The starting design was a 117-residue nanobody set against a putative 5-formyltetrahydrofolate cyclo-ligase from Actinomycetaceae. Its CDR2 and neighbouring framework lay over the target's N terminus and a nearby helix, while CDR3 reached across to a patch of loops. All structures and effects described here came from computation, and none was measured experimentally.

Target sequence: MVRSFDEAWARLGGPRLPALFLPLPTEPDLTWVVEAVPECLLPVVTIAGVPIEDPEWGLHRAGEALAAPSQWRPTDGSNPRRLAGPEGIARADVVVVPALAVDESGTRLGQGGGWYDRTLPHRRDGVPVLACVFDDEVREAGTLPREAHDVRVDGVITPSTFRLFDPV

Starting nanobody: EVQLVESGGGLVQPGRSLTLSCAASGFTLEGLVAGWYRQAPGKQRELVALIEDTVALYADSVKGRFTISRDNAKNSIYLQMNSLRPEDTALYYCAAKDQSGKDPPYWGQGTQVTVSS

A model of the two together, with the target as the first chain:
Amino acid sequence: MVRSFDEAWARLGGPRLPALFLPLPTEPDLTWVVEAVPECLLPVVTIAGVPIEDPEWGLHRAGEALAAPSQWRPTDGSNPRRLAGPEGIARADVVVVPALAVDESGTRLGQGGGWYDRTLPHRRDGVPVLACVFDDEVREAGTLPREAHDVRVDGVITPSTFRLFDPV
Amino acid sequence: EVQLVESGGGLVQPGRSLTLSCAASGFTLEGLVAGWYRQAPGKQRELVALIEDTVALYADSVKGRFTISRDNAKNSIYLQMNSLRPEDTALYYCAAKDQSGKDPPYWGQGTQVTVSS
């Protein structure tokens, strides 16, 4: 994935504040991107160990501590860089999201709950959304079910490749 | 026996250079993502540099001072560290991972680098 992310950053003009995530064990490991970029936005899913319902974001700087990979909590009630509410994503200049699968029309199959669908509409106009999936999780266009409120991804990053999909 | 073995750490003065080496045995580094992490006392481990094929990536704190390289014939990676600073003092770990799969990374035991007057 170092090659595919390097290609993506070059094509996108060197994003300065990506919205990223810490992967589950079943997802491609992009933790090194979180560690390498000067700053990124990461999901906040708990406050003081208590799950929260609405999407929130936290600013992470390289060299700051990360939670355990399976229980990542980049901000809590004691962390000064929490961005309250789903609107925090508006600071991002690229958004990288997890998915179970993605097709080449930009439909993604999520893990449920609509977490990203509730925050992505707050991103700035023209900010691309990229799905981070394994190579075998990329499907032909139109093969995944899509609901009217689902937010489309603009492209994909896999361990072997980066690609922007054709506009629809 | 699968292992990564770091060498080349030591005590150096600020502004000097040091080269770290990491040799893999029991598996092949070619085709993997490999690189260097460091951990200072009381701090979290942090990324220093990664390499995949000919593509290298660096933490901002070391860009322009450190250079990662790979020698597939020797099944090894290297870290050239120039213009060393006291804040570069840490235990430096070599790591390698097949990013096409879900297997955990391989880790070395670490080599100490101390930058002090």

Residues are numbered sequentially along each chain, without an antibody numbering scheme. The binder's E52 hydrogen-bonded to the backbone of target M1, V2 and R3. Beside it, D53 formed a salt bridge with target R3, and V55 rested against target R3 and D6. Binder V33, L47, L50 and L57 together covered a largely hydrophobic surface made of target V2, W32, E35 and A36, and Q44 met target A65. In CDR3, K97 lay against target D29, Q99 hydrogen-bonded to the backbone of target M1, and K102 contacted target T26 and F134. Each trial altered the parent, meaning the best design up to that point.

The first trial combined V to K at position 55 with G to L at position 101, and predicted binding was much weaker. V55 had packed against target R3 and D6, while G101 only grazed target F134. The variant could not be placed reliably. A positive charge beside R3 or new bulk in CDR3 could have been responsible.

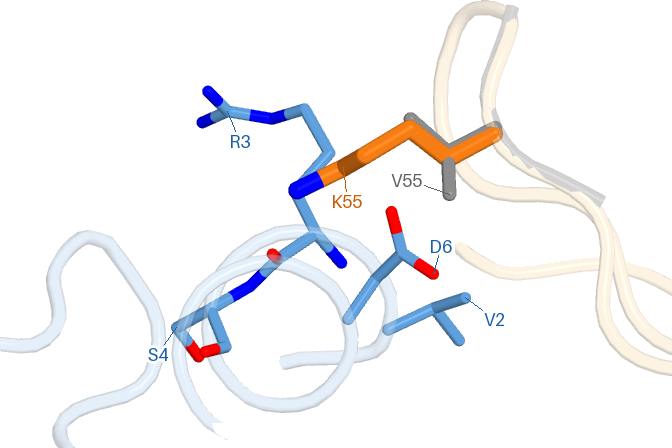
V to K at position 55, overlaid on the parent's pose, with the old side chain gray, the new one orange and target V2, R3, S4 and D6 blue. Throughout, dashed lines are the polar contacts of just the one model drawn; the text follows the consensus of the predictions, so the two can differ.

With L to F at position 57, the modelled interface deteriorated. Leucine had fitted against target W32 and A36, and phenylalanine gave no dependable pose. The rigid ring was probably too large for the space beside that helix.

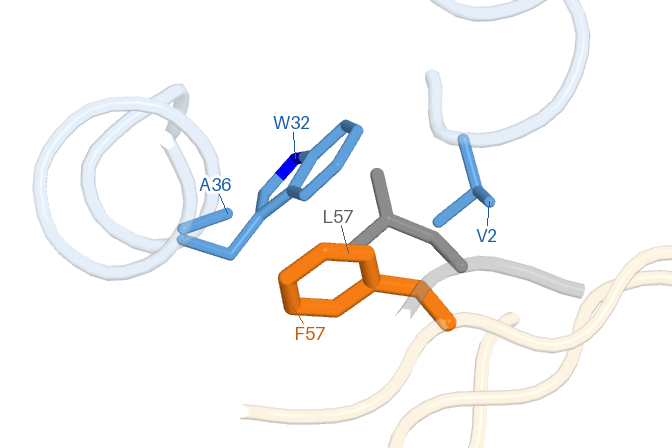
L to F at position 57, with target V2, W32 and A36.

Trial 3 paired L to D at position 50 with V to T at position 55 and was predicted to be strongly deleterious. L50 had covered target V2 and W32, V55 had touched target R3 and D6, and no clear binding mode remained. Burying a carboxylate against hydrophobic groups is costly, although the threonine may also have contributed.

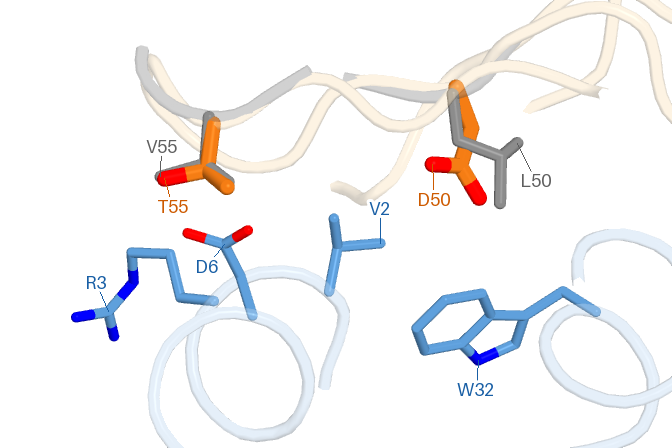
L to D at position 50 and V to T at position 55, overlaid on the parent's pose beside target V2, R3, D6 and W32.

Changing D to Y at position 53 made predicted binding far weaker. Aspartate had paired with target R3, and an uncharged tyrosine cannot make that salt bridge. The variant's placement was uncertain, but the lost charge is a plausible cause.

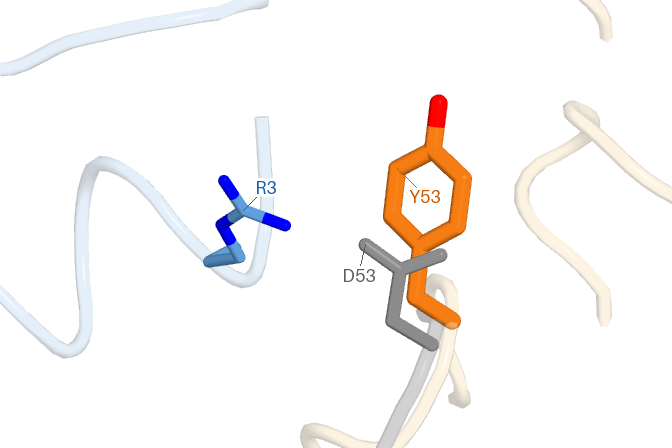
D to Y at position 53, with target R3.

Trial 5 introduced G to T at position 101 and K to R at position 102, and the modelled interface improved. T101, like the glycine, only brushed target F134. R102 kept the lysine's packing against target T26 and F134, and added a hydrogen bond to the T26 backbone and a salt bridge with target E137. A broad guanidinium group can serve several partners at once, which may explain the new contacts, though neither substitution was tested alone. Both were carried forward.

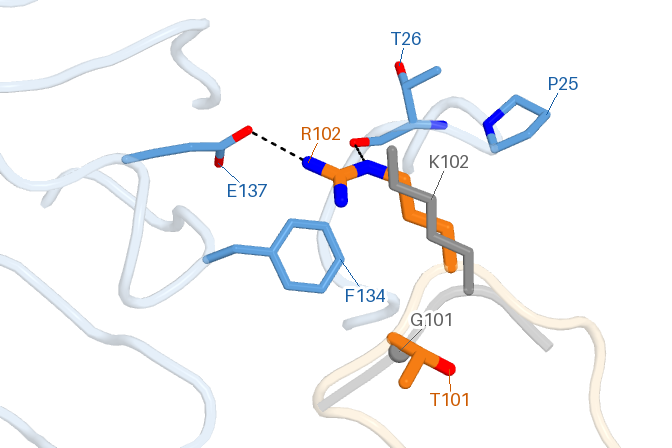
G to T at position 101 and K to R at position 102, with target P25, T26, F134 and E137.

Next, S to I at position 100 was predicted to be highly deleterious. Serine had made only glancing contact with target F134 and P159, and the variant had no trustworthy pose, so the contacts do not explain the loss. A bulky, branched side chain may have disturbed the shape of CDR3.

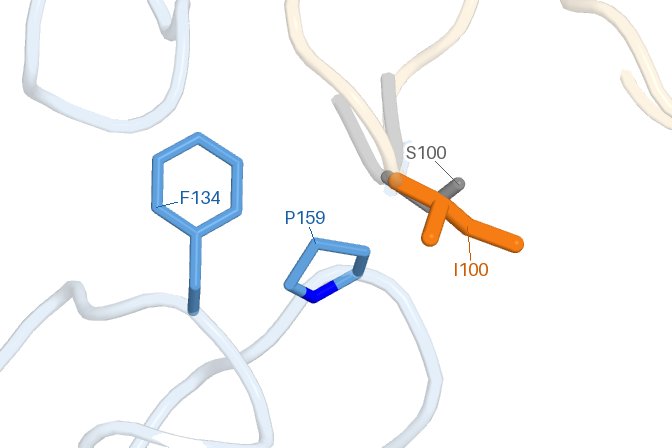
S to I at position 100, overlaid on the parent's pose near target F134 and P159.

After R to M at position 102, the modelled interface deteriorated sharply. Methionine is long enough to pack, but cannot reproduce arginine's bonds to the backbone of target T26 and to target E137. No reliable complex emerged, suggesting that this site needed the charged tip as well as the reach.

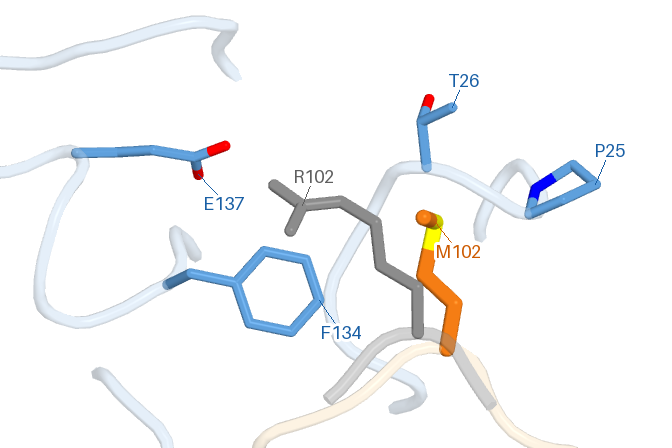
R to M at position 102, with target P25, T26, F134 and E137.

Trial 8, E to D at position 52, gave much weaker predicted binding. Glutamate had bonded to the backbone of target M1, V2 and R3 at the start of a helix, where exposed amide groups suit a carboxylate. Aspartate, which left the pose unresolved, has the same charge but is one methylene shorter and probably could not reach them.

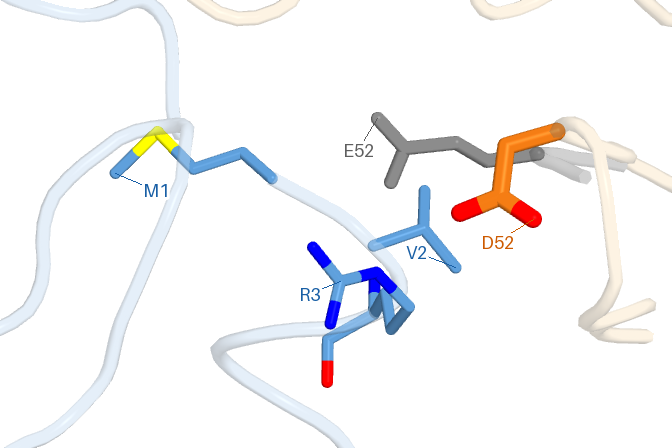
E to D at position 52, overlaid on the parent's pose beside target M1, V2 and R3.

With Q to M at position 99, predicted binding was stronger. The hydrogen bond to the backbone of target M1 disappeared, but methionine still packed against that residue, and binder E52 now did too. Nonpolar contact here was apparently worth more than a polar bond that must compete with water. M99 became part of the parent.

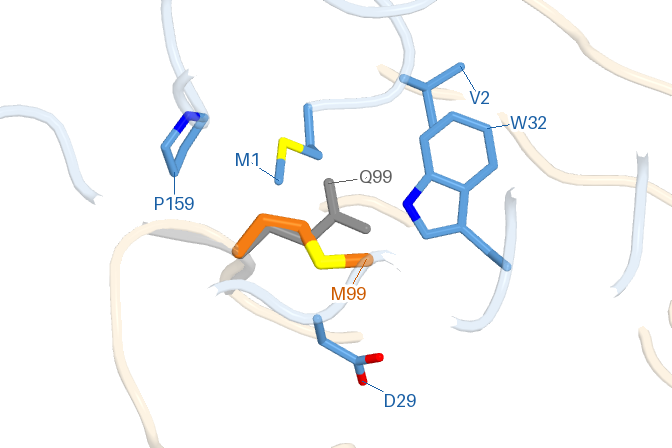
Q to M at position 99, with target M1, V2, D29, W32 and P159.

The substitution of T to W at position 101 caused a large deterioration in the modelled interface. Threonine had scarcely reached target F134, and the tryptophan variant could not be positioned with confidence. The indole may have crowded the target's loops or distorted CDR3.

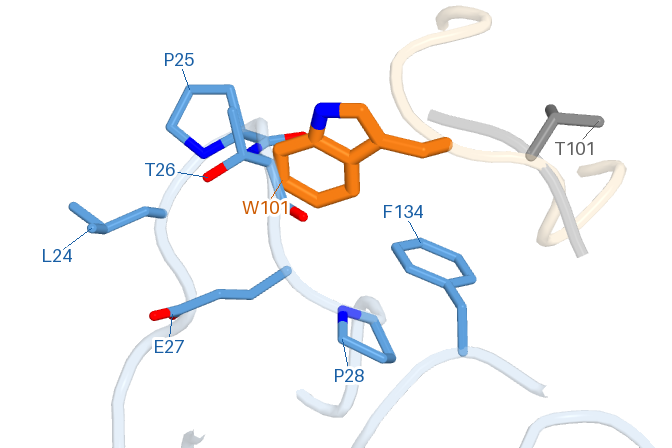
T to W at position 101, overlaid on the parent's pose near target L24 to P28 and F134.

In trial 11, V to N at position 55 was predicted to be strongly deleterious. Valine had lain against target R3 and D6, whereas asparagine yielded no settled pose. Although both partners are charged, the contact probably relied on the nonpolar parts of their side chains. That would also fit the earlier pairs containing lysine or threonine here.

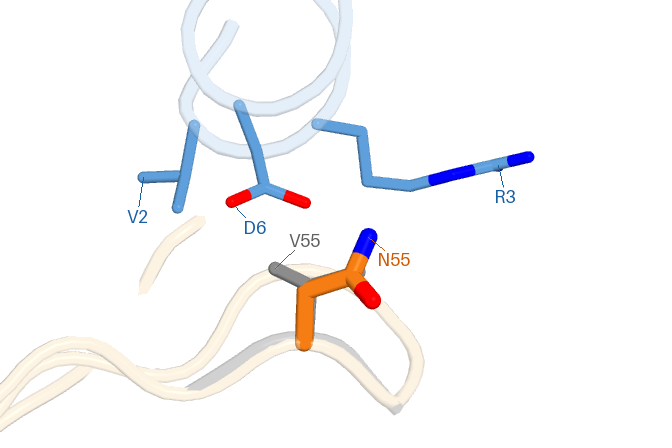
V to N at position 55, overlaid on the parent's pose beside target V2, R3 and D6.

Changing M to E at position 99 weakened predicted binding. Glutamate hydrogen-bonded to the backbone of target M1 and packed against M1 and P159, and gains elsewhere included a salt bridge from binder R102 to target D136. However, binder E52 lost its packing on target M1, L47 no longer met target A36, and the parent's hydrogen bond from Y37 to target E35 was gone. The new contacts may not have repaid those losses and the cost of partly burying a charge.

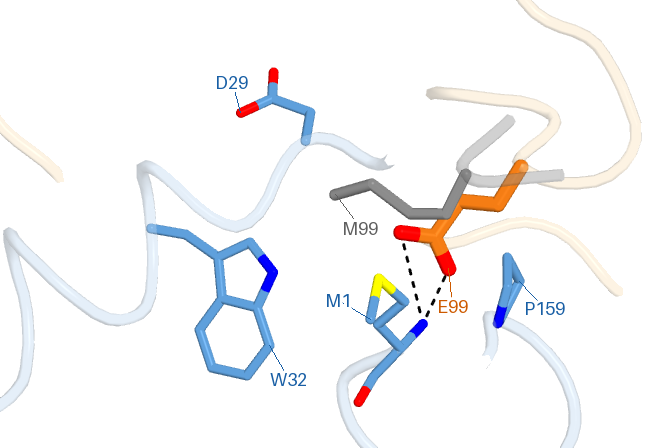
M to E at position 99, with target M1, D29, W32 and P159.

Trial 13 was L to I at position 57, and the modelled interface improved greatly. Isoleucine kept the contact with target W32 and exchanged target A36 for V2. Branching closer to the backbone seems to have fitted the same volume more snugly against V2 and W32. The hydrogen bond from binder Y37 to target E35 was lost here too, so it appeared dispensable. I57 was carried forward.

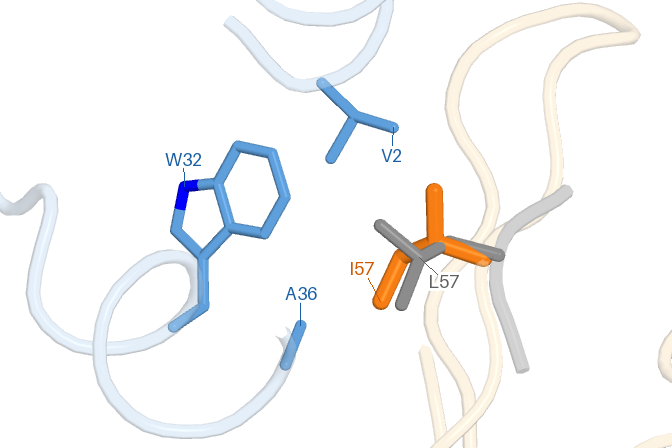
L to I at position 57, with target V2, W32 and A36.

Together, M to Q at position 99 and S to Q at position 100 were predicted to be deleterious. Q99 recovered its hydrogen bond to the backbone of target M1, while Q100 bonded to target D135 and packed against target P159. Binder E52 again lost its packing on M1, and the added hydrogen bonds evidently did not make a better interface.

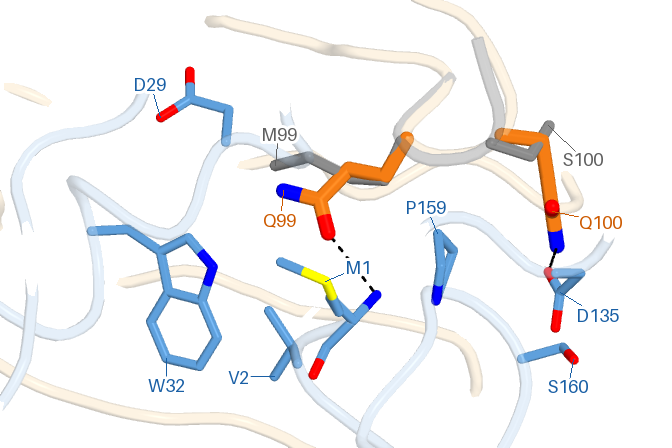
M to Q at position 99 and S to Q at position 100, with target residues including M1, D135 and P159.

Trial 15 combined E to V at position 52 with I to H at position 57, and predicted binding was far weaker. Valine's side chain cannot accept hydrogen bonds from the target's N-terminal backbone, and histidine put a polar ring where isoleucine had met target V2 and W32. Either could account for the lack of a credible pose.

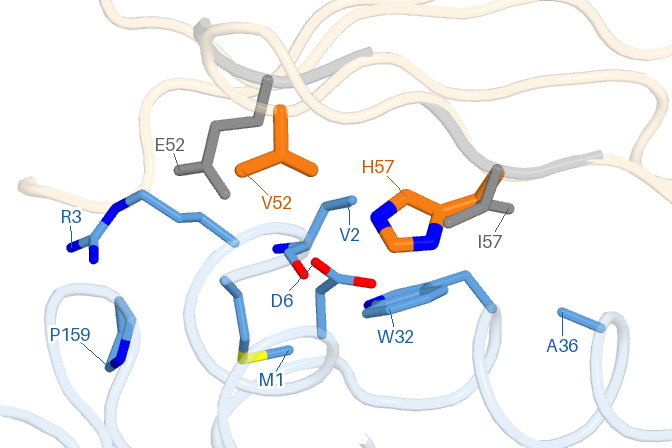
E to V at position 52 and I to H at position 57, overlaid on the parent's pose with target residues including M1, V2, R3 and W32.

With I to T at position 57, the modelled interface deteriorated severely. Threonine branches as isoleucine does, but is smaller and carries a hydroxyl, and its complex was poorly defined. Target V2 and W32 seemed to need hydrophobic bulk as well as that shape.

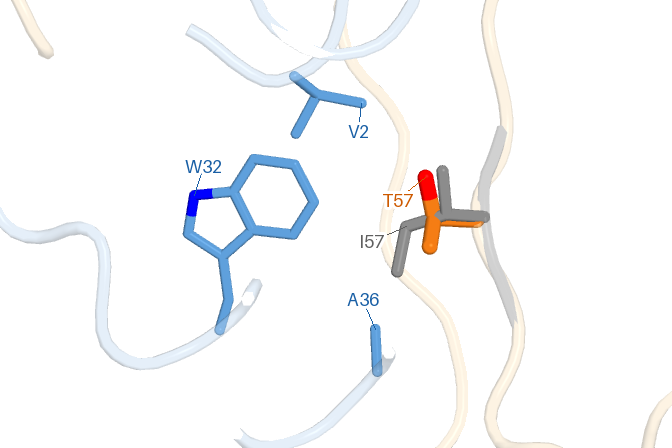
I to T at position 57, overlaid on the parent's pose beside target V2, W32 and A36.

On its own, S to Q at position 100 was predicted to be neutral. Glutamine replaced serine's marginal contacts with a hydrogen bond to target D135 and packing against target P159, and binder Y37 regained its bond to target E35. These brought no clear gain, so the parent kept serine. The result pointed to M to Q at position 99 as the likely cause of the loss in trial 14.

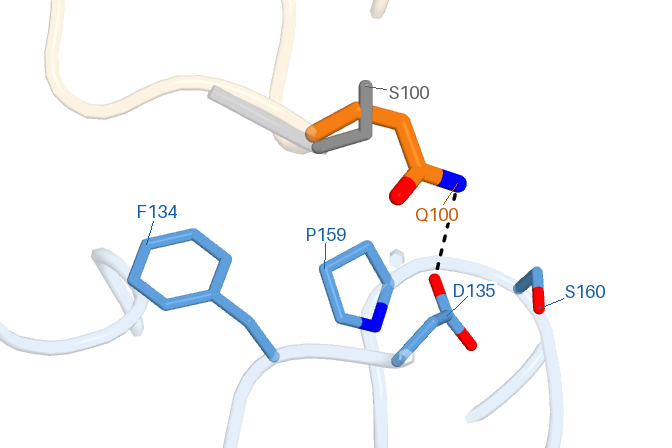
S to Q at position 100, with target F134, D135, P159 and S160.

Changing E to T at position 52 left predicted binding much weaker. No convincing pose replaced the one in which glutamate held the backbone of target M1, V2 and R3. Taken with the aspartate result, this suggested that neither a short polar side chain nor charge alone could stand in for glutamate.

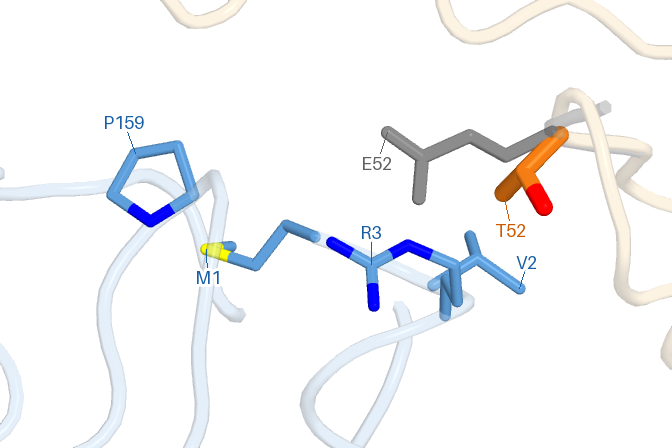
E to T at position 52, overlaid on the parent's pose near target M1, V2, R3 and P159.

The best design was the one from trial 13, with a confidently modelled interface and far stronger predicted binding than the start. It carried L to I at position 57, Q to M at position 99, G to T at position 101 and K to R at position 102.

Final nanobody: EVQLVESGGGLVQPGRSLTLSCAASGFTLEGLVAGWYRQAPGKQRELVALIEDTVAIYADSVKGRFTISRDNAKNSIYLQMNSLRPEDTALYYCAAKDMSTRDPPYWGQGTQVTVSS

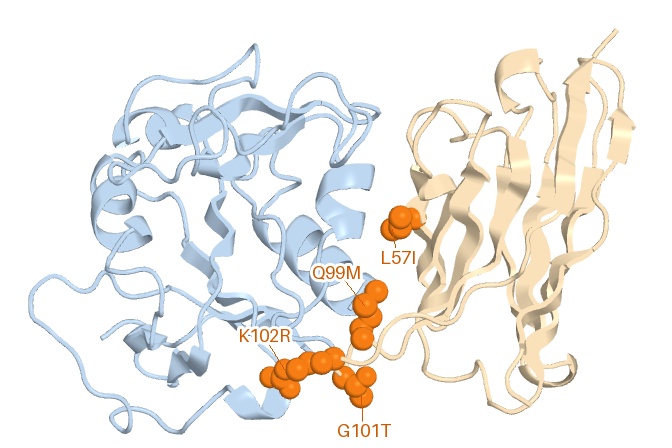
The whole final complex, with the target pale blue, the binder pale orange and the side chains that differ from the start as orange spheres.

The predictions favored a binder that held the target's N terminus through CDR2, with glutamate at position 52 reaching the exposed backbone, aspartate at 53 pairing with target R3, and nonpolar valine at 55 alongside. Over target V2 and W32 they favored aliphatic side chains, leucine at 50 and especially isoleucine at 57. In CDR3 they preferred methionine at 99 against target M1, and arginine at 102, introduced together with threonine at 101, spanning target T26, F134 and E137. They argued against shorter side chains at 52, loss of charge at 53 or 102, polar replacements at 55, 57 or 99, an aromatic ring at 57, and bulky hydrophobic residues at 100 or 101. Extra hydrogen bonds from positions 99 and 100 brought no predicted benefit.